The starting design was a nanobody set against a mostly helical site on its target, a TetR family transcriptional regulator C-terminal domain-containing protein from Actinomycetes. Every structure and outcome here came from computation, and real binding may differ.

Target sequence: MANLADFDSRPGQVRDALSRQHRDWLALIESELRHAVDAGEIAELDTGLVAFQIDAVLAAANTALRLGDEDAVDKVRRVVDGFLAPPR

Starting nanobody sequence: QVQLQESGGGLVQPGGSLRLSCAASGSTVLFLYAGWYRQAPGKQREQVATITGPGDTDYADSVKGRFTISRDNAKNTVYLQMNSLKPEDTAVYYCNALLLTRSGVEPESWGQGTQVTVSS

Structure prediction before any mutation:
């Protein structure tokens, strides 16, 4: 027998919070990339696409870390560095 | 150049608590990844807790339910809250981070370590 208190902890509410958290994270990455591009610190790039790529690489690294891959963090650094080019 | 500095270690009785801090010096940064590792004398360094991306956390089985990793990007700091400490938690604790800055991704960075000793 469920009561109203159980509705406050249901998976739908958790999923919605996680979705907002993820969107906020992507927006933060994109904002930092956009600022760096606008300041001439890195070359022009599709900030939305690169933010997606960085997030995807981090998700893969999270899995690798859970499996004990000690090289996962360095792999992220190298891959993301490859997404970012110095200004012309 | 960003550097990491651990603090908060010390001597504590079994069952006690400590909070470790890992502060990144320098400009404003975004932690893409941060982790706490520990090394006891004569043992290999082991992963204790990690936080990646939007806030995905993971813990070694030996610390689940007792330790909590958190991150405050605005303060350039990662924390490890350590509760219900046991003698087997005695080790030097290191933080490790991968940072996105305006100039790109900084090289993987490690702190100098902070000693945690759990003894009656």
């Amino acid at each position: 027998m469920a009561n109203l208190a159980d509705f406050d902890s249901r998976p739908g509410q958790v999923r919605d919070a996680l979705s907002r958290q993820h969107r906020d994270w992507l927006a933060l990455i994109e904002s930092e990339l956009r600022h760096a591009v606008d300041a001439g610190e890195i070359a022009e790039l599709d900030t939305g696409l690169v933010a997606f790529q960085i997030d995807a690489v981090l998700a893969a690294a999270n899995t690798a870390l859970r499996l004990g891959d000690e090289d996962a963090v360095d792999k992220v650094r190298r891959v993301v560095d490859g997404f970012l080019a110095p200004p012309r | 150049q960003v550097q990491l500095q651990e603090s908060g270690g010390g001597l504590v009785q079994p069952g006690g608590s400590l909070r470790l801090s890992c502060a990144a010096s320098g400009s404003t940064v975004l932690f893409l990844y941060a982790g706490w590792y520990r090394q006891a004398p004569g043992k290999q360094r082991e992963q204790v807790a990690t936080i990646t991306g939007p806030g995905d956390t993971d813990y070694a089985d030996s610390v689940k339910g007792r330790f909590t990793i958190s991150r405050d990007n605005a303060k350039n700091t990662v924390y490890l809250q350590m509760n219900s400490l046991k003698p087997e938690d005695t080790a030097v604790y290191y933080c490790n981070a991968l940072l996105l800055t305006r100039s790109g991704v900084e090289p993987e960075s490690w702190g100098q370590g902070t000693q945690v000793t759990v003894s009656s």

Numbering runs sequentially along each chain, without an antibody scheme. In CDR1, L30 and L32 rested against target W25 and its neighbors, while Y33 met target L65 and V73. CDR2 faced the target's Q21, H22, W25, N62 and R66. CDR3 covered target V73, V76, R77 and V80 and reached out to H35 and E41.

The first candidate paired F31W in CDR1 with P107E in CDR3, and its predicted recognition of the target was far poorer than the starting design's. Position 31 only grazed target W25 with either side chain. Binder E107 gained packing on target V73 but brought a negative charge near target D74, and CDR2 lost contacts with target R66. Repulsion may have contributed, though the two mutations were not separated.

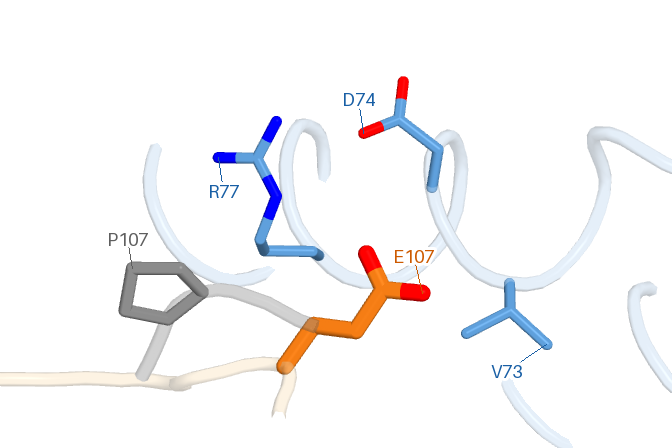
P107E beside target V73, D74 and R77, with the old side chain in gray, the new one in orange and target residues in blue. The close-ups each come from a single predicted structure, whose polar contacts are dashed; the description keeps to bonds found in a majority of the models.

For L30H in CDR1, the computed verdict was worse binding. The leucine had lain against target W25, L28, I29 and E32, whereas histidine kept only L28 and I29. Binder L32 also lost target W25. A polar ring probably suited this largely hydrophobic patch less well.

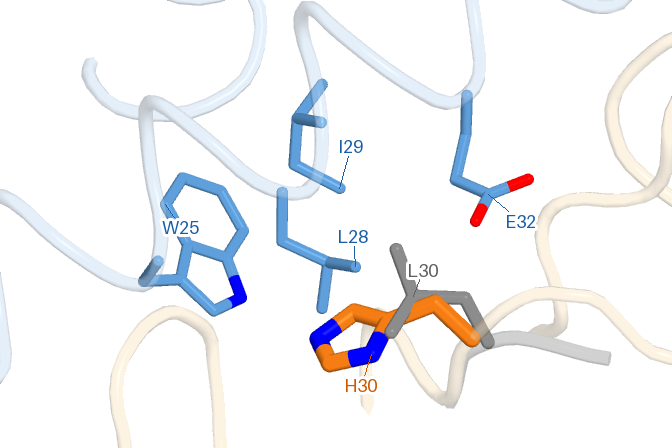
L30H with target W25, L28, I29 and E32.

With T52H in CDR2, the nanobody was predicted to bind worse. Threonine had packed on target N62, and histidine added a hydrogen bond to it and reached target L65. These gains do not explain the decline, although a broad, polar ring may have been awkward to accommodate.

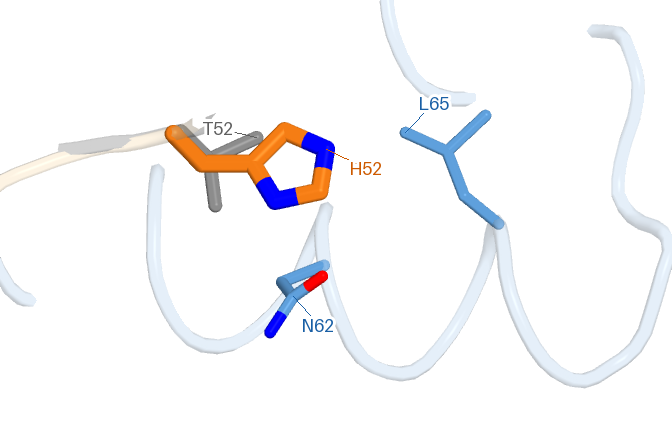
T52H with target N62 and L65.

The modelled change in binding for V105P in CDR3 was an increase. Proline kept valine's contacts with target R77 and V80 and added D81. Its compact ring may have fitted the helix surface more closely while stiffening the loop. This candidate became the parent sequence.

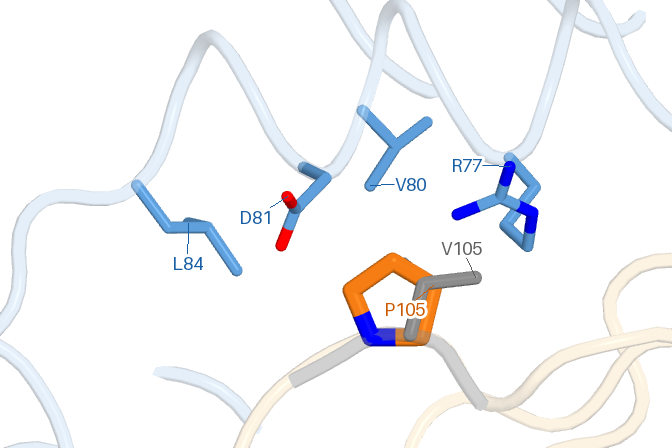
V105P with target R77, V80, D81 and L84.

Following L30R, predicted affinity fell far below that of the parent sequence. Arginine formed a salt bridge with target E32 but gave up leucine's packing on target W25 and I29. As with histidine, a polar side chain seemed a poor exchange for hydrophobic coverage, even with a charge partner available.

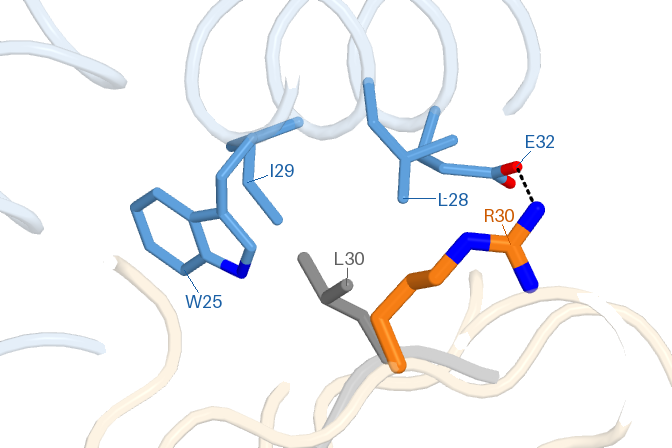
L30R with target W25, L28, I29 and E32.

The S103G candidate, mutated in CDR3, was expected to bind about as well as the parent sequence. Serine and glycine both just brushed target E41, so the hydroxyl apparently contributed little. The mutation was not kept.

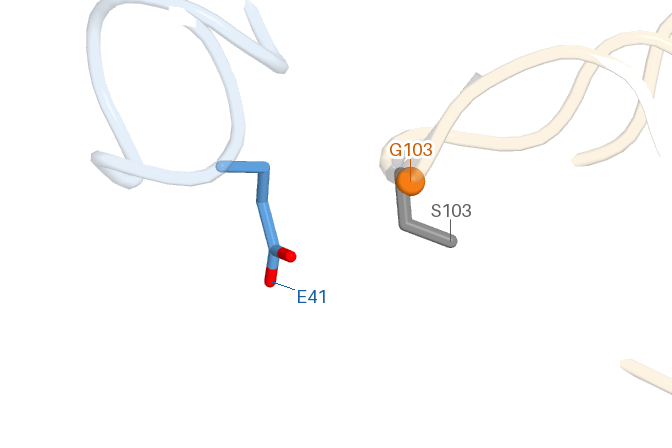
S103G with target E41.

With Y33F in CDR1, predicted recognition was about equal to that of the parent sequence, which stayed in place. Both rings lay against target L65 and V73, suggesting that the aromatic surface made the contact and the tyrosine hydroxyl was dispensable.

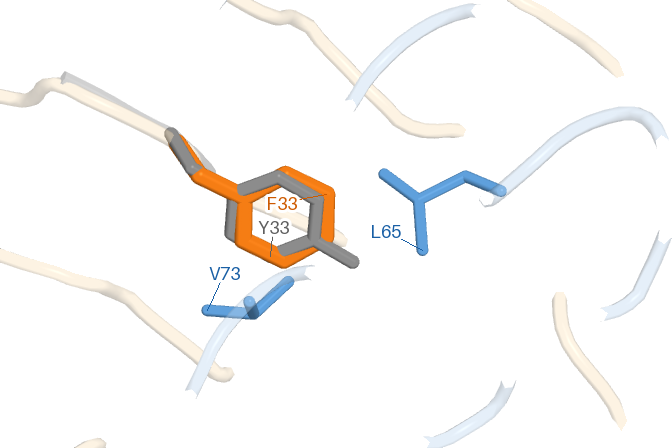
Y33F with target L65 and V73.

For T28S in CDR1 together with G104E in CDR3, modelled binding worsened. Position 28 remained at the fringe of target E32. Binder G104 had skimmed target L84, but glutamate found no stable partner, and neighboring P105 lost target V80. Replacing a flexible glycine may have disturbed the loop, but neither mutation was tested alone.

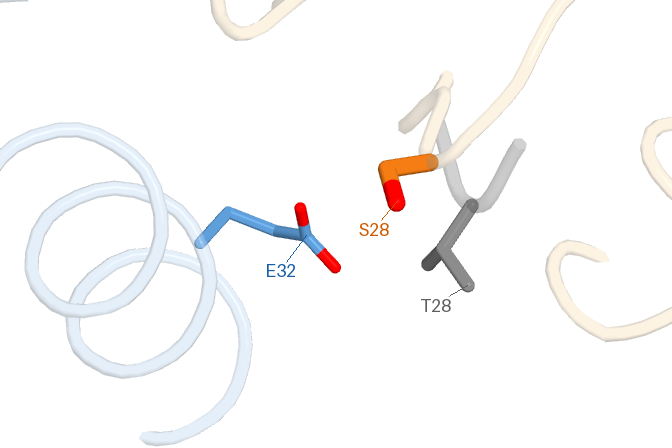
T28S with target E32.

S103V left the nanobody predicted to bind about the same. Valine packed on target E41, which serine had hardly reached, and binder R102 formed a salt bridge with that glutamate while losing target A36. The rearrangement brought no clear benefit and was not carried forward.

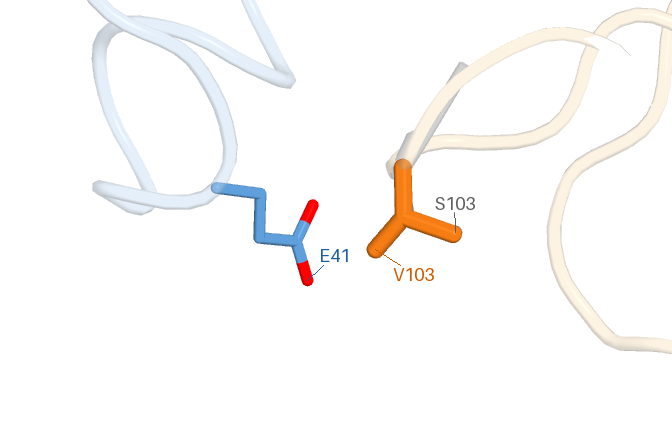
S103V with target E41.

For T28S combined with P107R, the computed change in binding was an increase. Position 28 again made only glancing contact with target E32. Binder P107 had barely reached target R77, whereas arginine packed on target V73, and binder L32 gained target I54. A positive charge may have suited the neighborhood of target D74 better than the earlier glutamate, although no salt bridge appeared and neither mutation can be credited alone. Both entered the parent sequence.

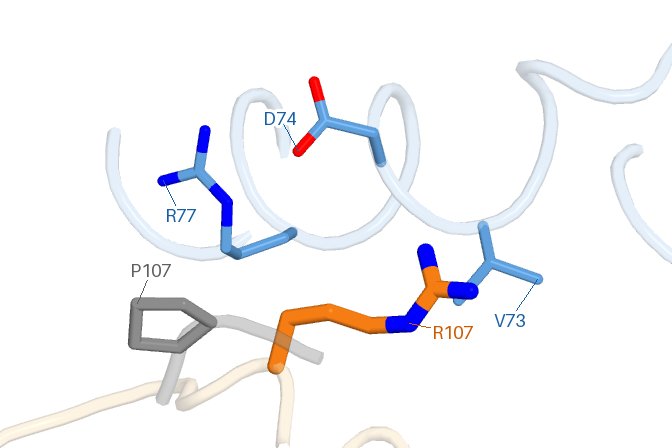
P107R with target V73, D74 and R77.

After P105S, predicted affinity decreased relative to the parent sequence. Proline had sat against target R77, V80 and D81, while serine held no lasting contact. Together with the valine result, this suggested that the position needed a nonpolar side chain, and perhaps proline's rigidity as well.

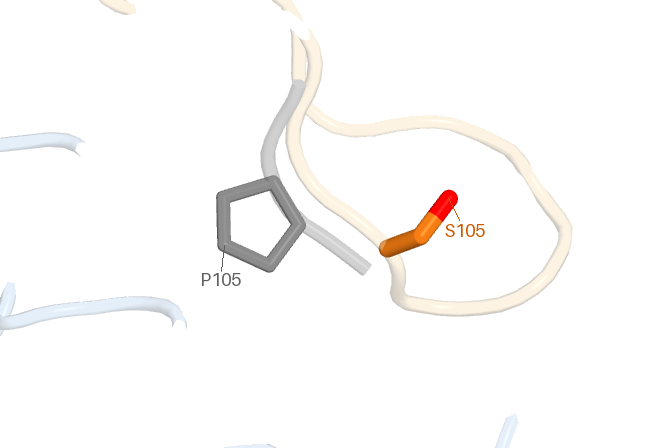
P105S, with the old binder laid onto the new pose and no target residue close enough to be drawn.

The G53F candidate, mutated in CDR2, was expected to bind far less avidly than the parent sequence. Glycine had lightly touched target W25 and L58, and phenylalanine packed on W25. That contact does not account for the drop. The loop may have needed glycine's small size or backbone freedom.

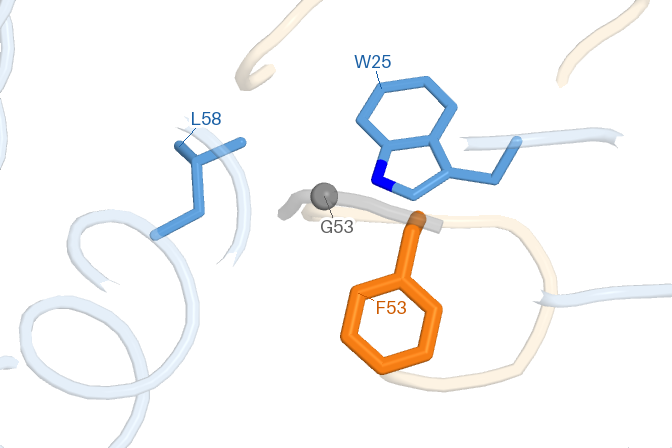
G53F with target W25 and L58.

With T52I, predicted recognition improved over the parent sequence. By this stage threonine contacted target L58 and N62, and isoleucine kept both and added A61. Unlike histidine, it preserved threonine's branched shape while adding nonpolar surface, which probably suited the leucine and alanine opposite. It was carried into the parent sequence.

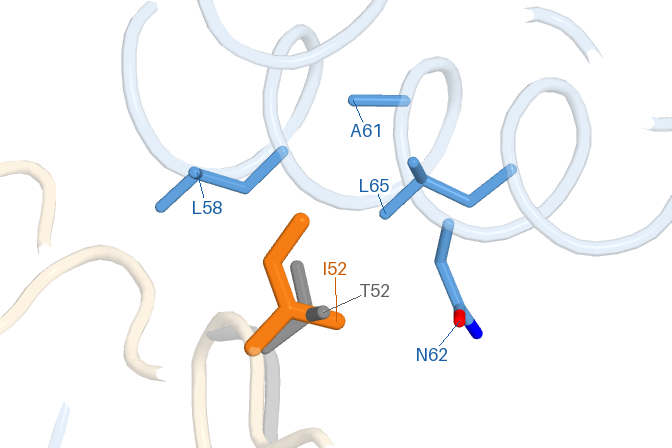
T52I with target L58, A61, N62 and L65.

For S103R, modelled binding held steady, and the parent sequence was retained. Despite its opposite charge, arginine came no more firmly into contact with target E41 than serine had. This position appeared to be peripheral to the interface.

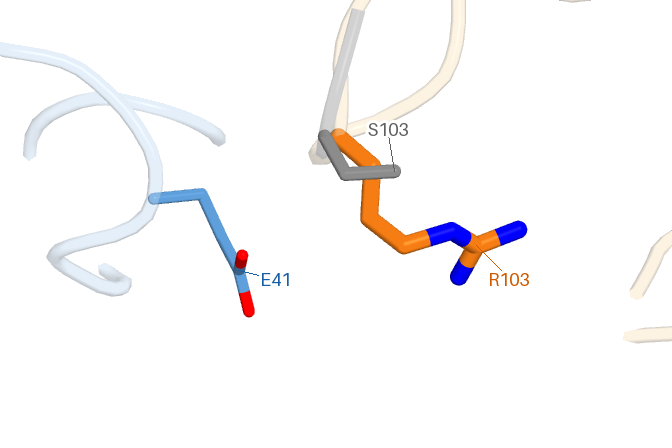
S103R with target E41.

With G53M, the nanobody was predicted to bind worse. Methionine reached target L58, A59 and N62, well beyond glycine's light contacts. However, binder L32 lost target W25, binder L100 lost target E32, and binder R107 lost target V73. As with phenylalanine, added bulk seemed hard to accommodate, here apparently at the expense of packing elsewhere.

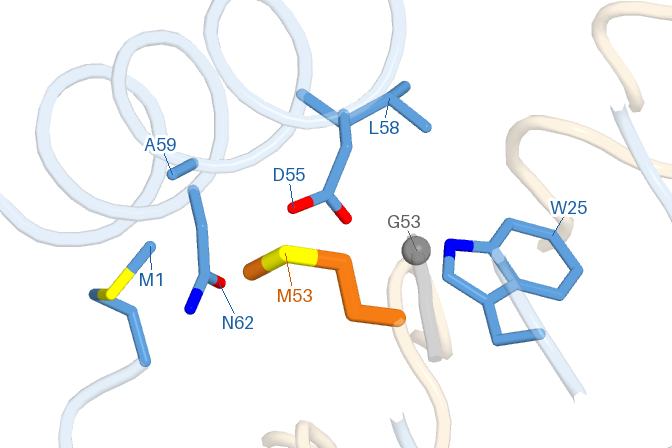
G53M with target W25, D55, L58, A59 and N62.

For L32F in CDR1 together with D58H in CDR2, the computed change in binding was a decrease. Phenylalanine met the same target residues as leucine: W25, I54 and L58. Binder D58 had only skirted target R66, whereas histidine packed on it and hydrogen-bonded to target N62. Framework residue R71 of the binder lost target W25. The contacts gave no clear cause, and the effects of the two mutations could not be separated.

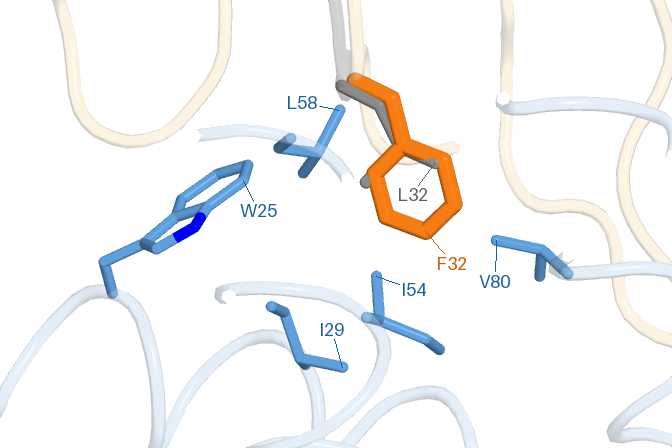
L32F with target W25, I29, I54, L58 and V80.

The best design overall carried T28S, T52I, V105P and P107R. It was predicted to bind far better than the starting design, with a confidently modelled interface.

Final sequence: QVQLQESGGGLVQPGGSLRLSCAASGSSVLFLYAGWYRQAPGKQREQVATIIGPGDTDYADSVKGRFTISRDNAKNTVYLQMNSLKPEDTAVYYCNALLLTRSGPERESWGQGTQVTVSS

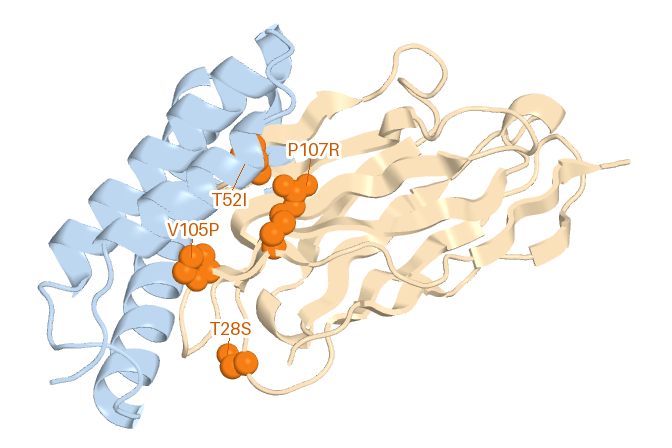
The whole final complex, with the target in pale blue, the binder in pale orange and side chains that differ from the start as orange spheres.

Overall, the predictions favored well-fitted nonpolar side chains against this target's helices. On the binder, that meant leucine at 30 against target W25, L28 and I29, isoleucine at 52 against target L58, A61 and N62, and proline at 105 against target R77, V80 and D81. Either tyrosine or phenylalanine served at binder position 33, over target L65 and V73. Binder L32 and L98 supplied further packing, and the backbone of binder P54 and T57 hydrogen-bonded to target Q21 and R66, though none of these was probed alone. Arginine at binder position 107 was favored only as part of a pair, and position 103 tolerated every substitution tried.

The predictions argued against polar or charged replacements at binder position 30, histidine at 52, bulky side chains in place of glycine 53, and serine at 105. Glutamate at 104 or 107 was also suspect, on the weaker evidence of paired mutations. A new hydrogen bond or salt bridge did not by itself improve predicted binding, and the designs that fared best kept their hydrophobic packing and extended it modestly.